Biochemist: The target is a SnoaL-like domain-containing protein, with this sequence: MTPEQWVRNYAHAWETRNTYEIVSLFTPDASYYSYVFDEPHVGHNAIQLYWETAAGQQREIKVRMAKPIVSSDGEEGTNRAAVEWWTTMVDPEKGPVSVTGVMLVKFTVEGLCWELWEYWELQDGMREPPEGWGGID

The starting design is a 66-residue minibinder: MRRSRRAIRRYARRYARFYMRSKFPLGNVFFRLYRFLVREGYDVGTLDGLLAAFRREVRAYKRRHA

The predicted pose of the binder on its target:
């Protein structure tokens, strides 16, 4: 699985709230830092629990992924990617919310994620990305 | 020492206040409540049950501050 395919699969799993599809993108012992000042979610059960609780309450999810920035500089020539993302959703009690950020992803040779870090900002309302956001092409 | 339903309700109310006063989405704050209670040794029952209790406290907060 290429980094680009992985990113498309991640976005689809998020938009459909399919926690089994999200978990399948990670190694069994992966570390997922959904908020950098918290302890990571480690392993499939913890990642699934996080997605079931956090994303499980989101509605009308629309995910836009920027063109990934990929480097093949990992151990044994494995890939790393930086991906800007922009998501709009509806919160059950607060209505429209926009979240944008970057995720840093480390891949195995098979293309599964073994470590992920999210850095993001959140604002009320449906906010569209600026024109030209997400890549050159 | 105290892991009663009353304490769980009190924490759910505190997290509901935080949710309503912050930009964080409902699910993210609920996850933090759940993780906190489990780490402190509370018997939280089912995930759906705790979520319902949390959402009741959110709605109660909204009524008090409408």
């Amino acid at each position: 699985m290429t980094p680009e395919q992985w990113v498309r699969n991640y976005a689809h799993a998020w938009e459909t709230r399919n926690t089994y599809e999200i978990v399948s993108l990670f190694t069994p012992d992966a570390s997922y830092y959904s908020y950098v000042f918290d302890e990571p979610h480690v392993g499939h059960n913890a990642i699934q629990l996080y997605w079931e609780t956090a994303a499980g309450q989101q509605r009308e999810i629309k995910v836009r992924m920027a063109k990934p920035i990929v480097s093949s500089d990992g151990e044994e020539g494995t890939n790393r990617a930086a991906v800007e993302w922009w998501t709009t959703m509806v919160d059950p009690e607060k209505g429209p919310v926009s979240v944008t950020g970057v995720m840093l992803v480390k891949f195995t040779v098979e293309g599964l994620c073994w470590e992920l870090w999210e850095y993001w900002e959140l604002q009320d309302g449906m906010r569209e990305p600026p024109e030209g956001w997400g890549g050159i092409d | 020492m105290r892991r009663s339903r009353r304490a769980i309700r009190r924490y759910a109310r505190r997290y509901a206040r935080f949710y309503m006063r912050s930009k964080f989405p409902l699910g993210n704050v609920f996850f933090r409540l759940y993780r906190f209670l489990v780490r402190e040794g509370y018997d939280v029952g089912t995930l759906d049950g705790l979520l319902a209790a949390f959402r009741r406290e959110v709605r109660a907060y909204k009524r008090r501050h409408a």

How does it sit?

Structural biologist: All structures and outcomes here come from prediction, and none from experiment. The binder's Tyr19 and the following loop meet target Asp91, Lys94, Trp120 and Leu122. Its second helix lies against Leu49, Tyr50 and Thr53, and its third reaches Gln57 and Glu93.

Biochemist: The first variant has leucine in place of the binder's Pro25, which touches target Leu122, and aspartate in place of Asn28, which grazes Tyr50 and Ala54.

Structural biologist: The pair is computed to be favorable and becomes the incumbent, the best design so far. Leu25 reaches Asp91 and Val97 as well as Leu122, while Asp28 stays peripheral. Extra nonpolar burial probably helps, though neither mutation appears alone.

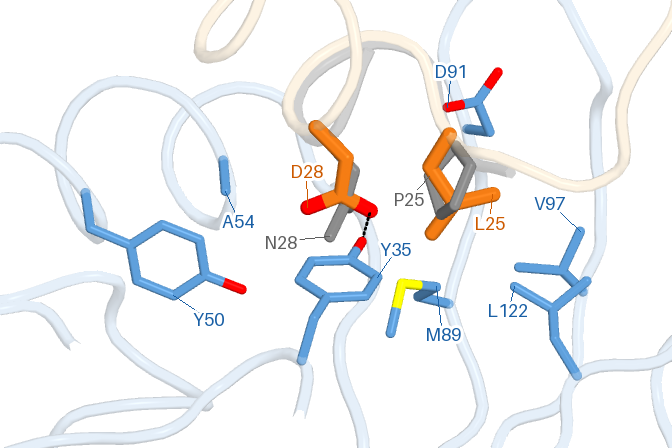
Leu25 and Asp28 near target Val97, Leu122 and Tyr50, with old side chains gray, new ones orange and target residues blue. Dashes in these pictures mark polar contacts in a single prediction; the discussion ignores those that don't recur across predictions.

Biochemist: What about lysine in place of Arg32, salt-bridged to target Asp38, and leucine in place of Val58, against Glu93?

Structural biologist: That is computed to be unfavorable. Both keep their partners, but binder Arg59 and Lys62 lose bonds to Glu93, perhaps displaced by the larger leucine.

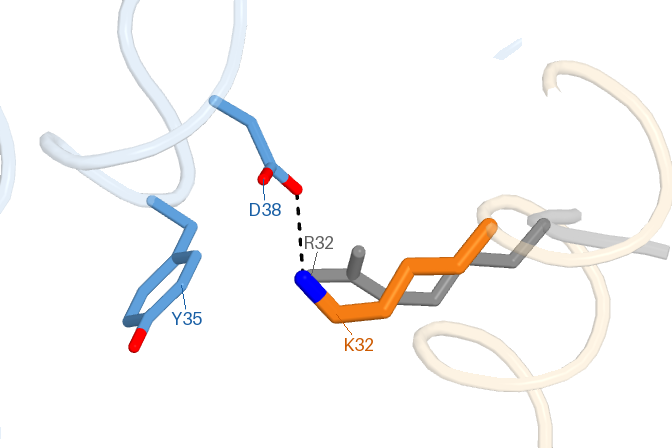
Lysine in place of Arg32, with target Tyr35 and Asp38.

Biochemist: Take proline in place of Tyr19, which bonds to target Asp91 and Lys94, and phenylalanine in place of Leu25, against Val97 and Leu122.

Structural biologist: The computed result is strongly unfavorable, with no reliable placement of the binder. Proline removes the hydroxyl and may distort the helix, and phenylalanine may be too bulky.

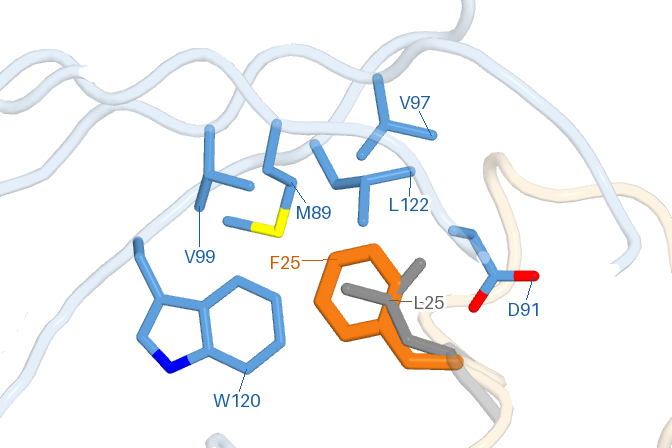
Phenylalanine in place of Leu25, with target Asp91, Val97 and Leu122.

Biochemist: And glutamine in place of Arg32, with leucine in place of Lys62? The originals pair with target Asp38 and Glu93.

Structural biologist: Strongly unfavorable, as computed, and the docking is uncertain. Removing both positive charges opposite an acidic surface may be the cause.

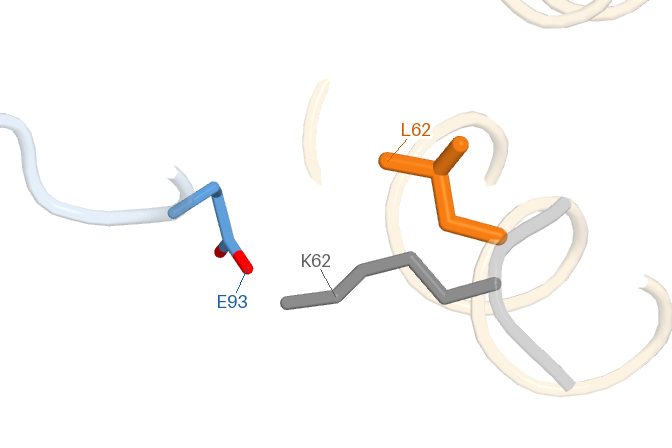
Leucine in place of Lys62 beside target Glu93, with the variant laid onto the earlier design's pose.

Biochemist: Suppose we have histidine in place of Asp28, just brushing target Tyr50 and Ala54, and methionine in place of Lys62, Glu93's partner.

Structural biologist: This too is computed to be strongly unfavorable. His28 settles against Tyr50, Ala54 and Trp120, but Met62 hardly reaches Glu93. The lost salt bridge is a suspect in both Lys62 variants.

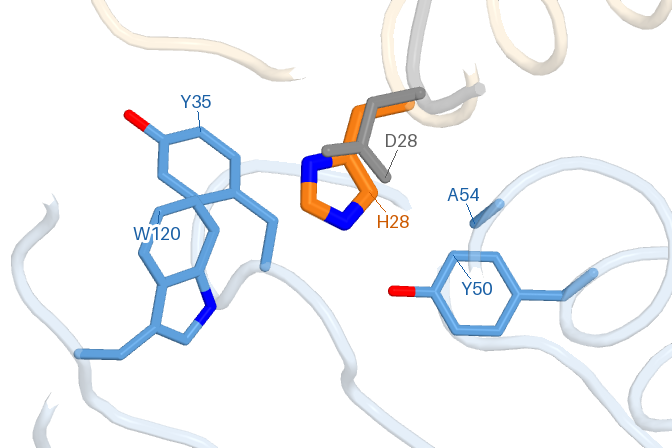
Histidine in place of Asp28, with target Tyr50, Ala54 and Trp120.

Biochemist: Consider tyrosine in place of Phe31, which lies against target His41, Leu49, Tyr50 and Thr53, and phenylalanine in place of Arg32, paired with Asp38.

Structural biologist: Together they are computed to be favorable, giving a new incumbent. Tyr31 keeps those neighbors and hydrogen-bonds to His41, and both rings touch target Tyr35. These gains apparently outweigh the lost salt bridge.

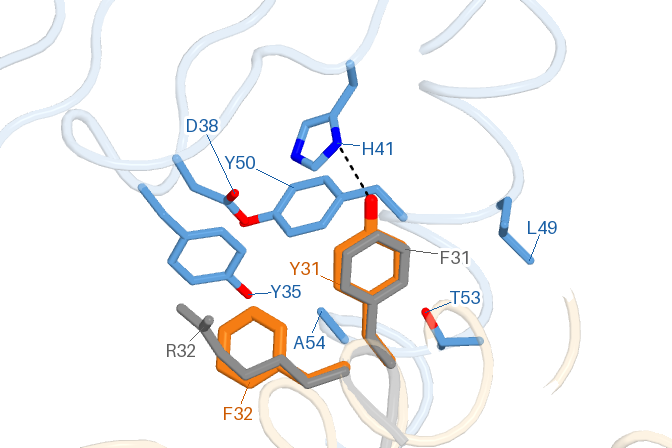
Tyr31 and Phe32, with target Tyr35, Asp38 and His41.

Biochemist: How about tryptophan in place of Phe32, against target Tyr35, and alanine in place of Val58, against Glu93?

Structural biologist: The computed effect is unfavorable. Trp32 still meets Tyr35, but binder Tyr31 no longer does, and Ala58 scarcely reaches Glu93. Either loss could matter.

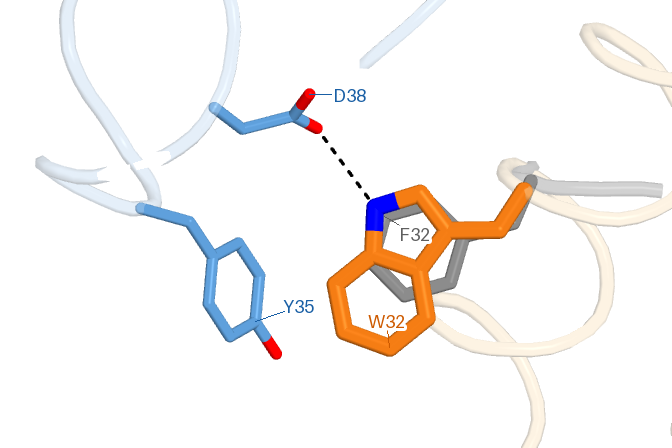
Tryptophan in place of Phe32, with target Tyr35 and Asp38.

Biochemist: What if tryptophan in place of Phe32 comes with glutamate in place of Phe24, which touches target Tyr35 and Trp120?

Structural biologist: That is computed to be neutral, so the incumbent stays. Trp32 holds Tyr35, and Glu24 loses the ring contacts but keeps the backbone hydrogen bond to Lys94. Tryptophan seems tolerable, casting suspicion on the earlier Ala58.

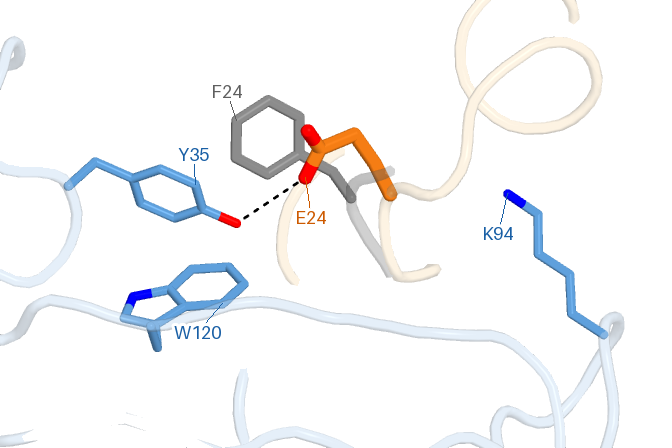
Glutamate in place of Phe24, with target Tyr35, Lys94 and Trp120.

Biochemist: Next is asparagine in place of Asp28, now hydrogen-bonded to target Tyr35, and leucine in place of Val58, against Glu93.

Structural biologist: It is computed to be unfavorable. Asn28 keeps the bond, but Leu58 leaves Glu93, and Lys62 loses its bond to that residue's backbone. Valine may fit better than either leucine or alanine.

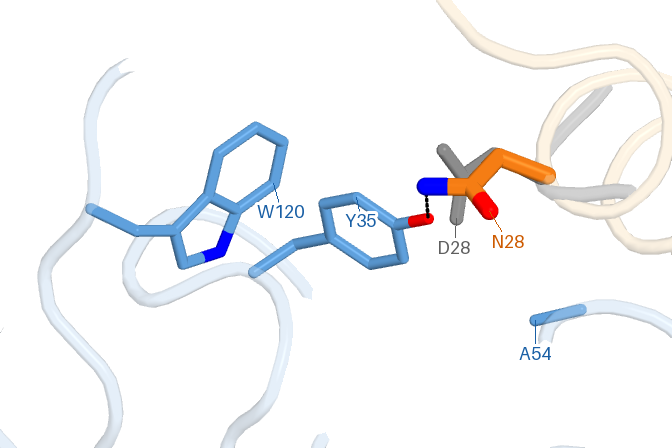
Asparagine in place of Asp28, with target Tyr35, Ala54 and Trp120.

Biochemist: And aspartate in place of Tyr34, which covers target Leu49, with glycine in place of Arg59, salt-bridged to Glu93?

Structural biologist: The computed outcome is strongly unfavorable. Neither newcomer keeps hold of the target. Aspartate is a poor partner for leucine, and glycine may also loosen the helix.

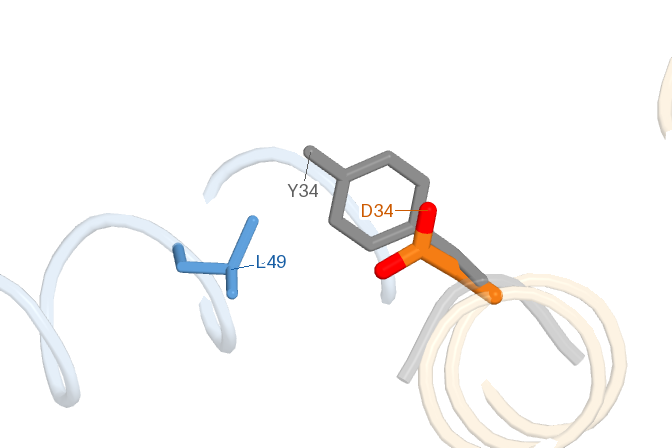
Aspartate in place of Tyr34, with target Leu49.

Biochemist: Take isoleucine in place of Phe32, against target Tyr35, and tyrosine in place of Arg35, paired with Asp38.

Structural biologist: These are computed to be strongly unfavorable. Both positions disengage, and binder Arg39 loses Glu39. Giving up a ring and a positive charge here probably costs too much.

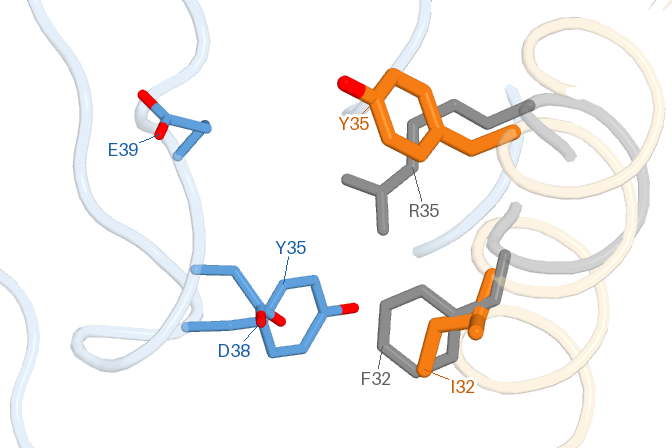
Ile32 and Tyr35 of the binder, with target Tyr35, Asp38 and Glu39.

Biochemist: What about arginine in place of Lys23, which skims target Lys94 and Leu122, and histidine in place of Phe30, against Thr53?

Structural biologist: The computed change is negligible, and neither is kept. Arg23 hydrogen-bonds to the Leu122 backbone while His30 largely loses Thr53, so the effects may cancel.

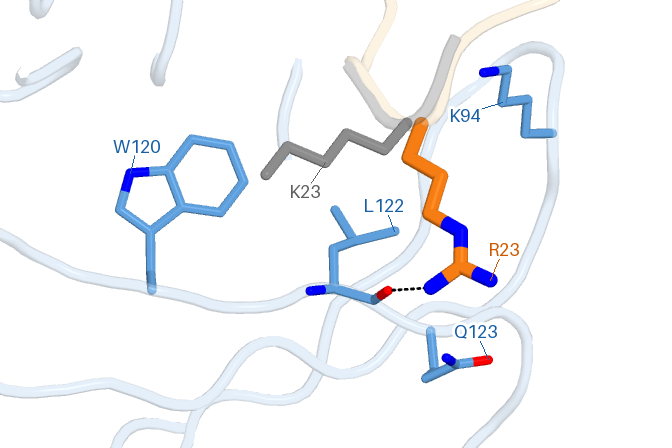
Arginine in place of Lys23, with target Lys94 and Leu122.

Biochemist: Suppose tryptophan in place of that loosely engaged Lys23, and methionine in place of Phe24, which touches target Tyr35 and Trp120.

Structural biologist: This variant is computed to be favorable and takes over as incumbent. Trp23 now lies against Trp120, while Met24 keeps Tyr35 and the backbone bond to Lys94. Dividing the aromatic partners between neighbors may give a better fit.

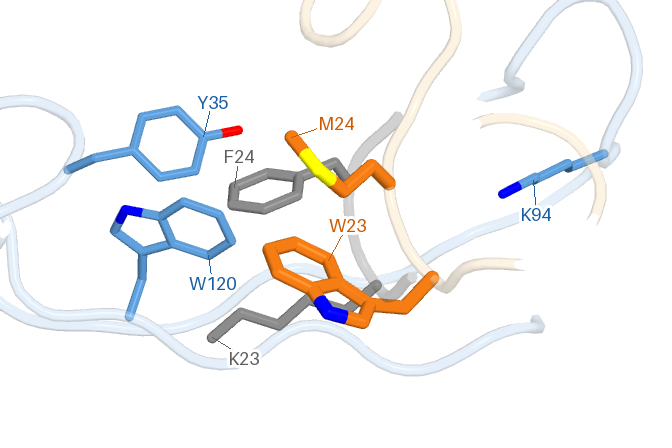
Trp23 and Met24, with target Tyr35, Lys94 and Trp120.

Biochemist: And valine in place of Met24, against target Tyr35, with lysine in place of Arg39, paired with Glu39?

Structural biologist: Unfavorable, as computed. Val24 loses Tyr35, Lys39 loses Glu39, and binder Trp23 shifts from Trp120 to Asp124. The shorter side chains may lack reach.

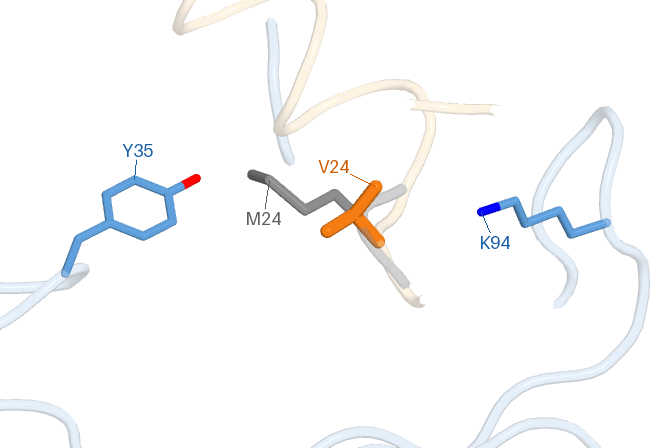
Valine in place of Met24, with target Tyr35 and Lys94.

Biochemist: Consider tyrosine in place of Phe32, against target Tyr35, and lysine in place of Arg55, salt-bridged to Glu93.

Structural biologist: They are computed to make little difference, and the incumbent stands. Tyr32 adds a hydrogen bond to Asp38, while Lys55 trades Glu93 for Gln57, plausibly an even exchange.

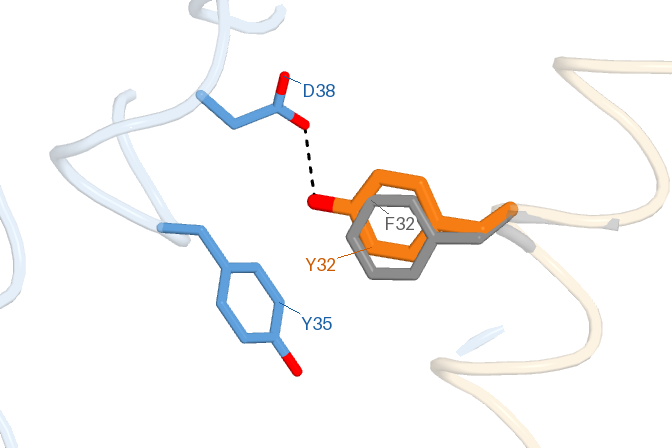
Tyrosine in place of Phe32, with target Tyr35 and Asp38.

Biochemist: How about threonine in place of Gly27, close to target Thr53, Ala54 and Gln57, with lysine in place of Arg39, Glu39's partner?

Structural biologist: That is computed to be strongly unfavorable, leaving no trustworthy pose. The earlier Lys39 variant still docks, so I suspect threonine crowds the target's helix.

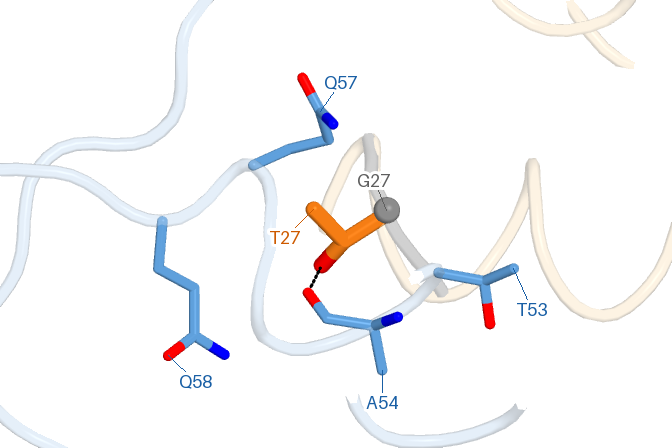
Threonine in place of Gly27, with target Thr53, Ala54 and Gln57.

Biochemist: And lysine in place of Tyr19, against target Asp91, Glu93 and Lys94, with histidine in place of Tyr34, over Leu49?

Structural biologist: The computed verdict is strongly unfavorable, and the binder finds no dependable position. Both tyrosines may be anchors, though their effects cannot be separated.

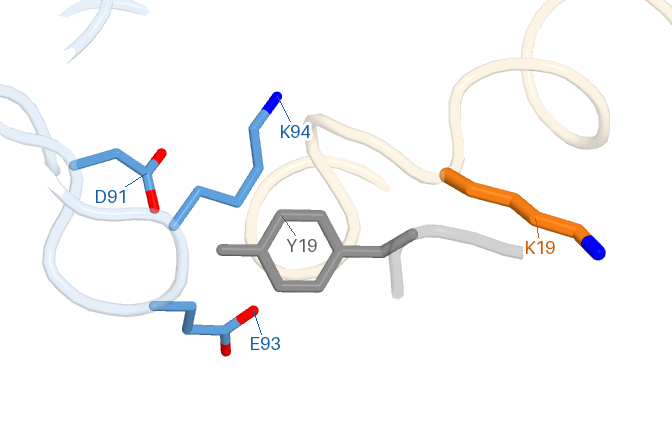
Lysine in place of Tyr19, with target Asp91, Glu93 and Lys94.

Biochemist: Which design is best overall?

Structural biologist: The incumbent carrying Trp23, Met24, Leu25, Asp28, Tyr31 and Phe32. It is computed to be far more favorable than the start, with a confidently predicted interface: MRRSRRAIRRYARRYARFYMRSWMLLGDVFYFLYRFLVREGYDVGTLDGLLAAFRREVRAYKRRHA

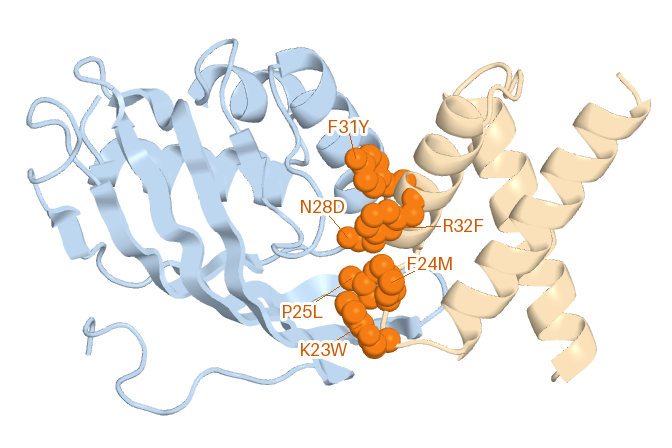
The final complex, with the target pale blue, the binder pale orange and side chains that differ from the start as orange spheres.

Biochemist: So what does this target want?

Structural biologist: The predictions favor large, uncharged binder side chains in the middle: Trp23 against target Trp120, Leu25 against Val97 and Leu122, and Met24 and an aromatic at 32 against Tyr35. They favor tyrosines at 19, 31 and 34, facing Asp91, His41 and Leu49 respectively. Positive charges belong at the edges, with Arg35 and Arg39 opposite Asp38 and Glu39, and Lys62 opposite Glu93.

They argue against replacing Tyr19 or Tyr34, enlarging Gly27, resizing Val58 or removing the charge at 35 or 62. Since every mutation comes paired, these preferences remain inferences.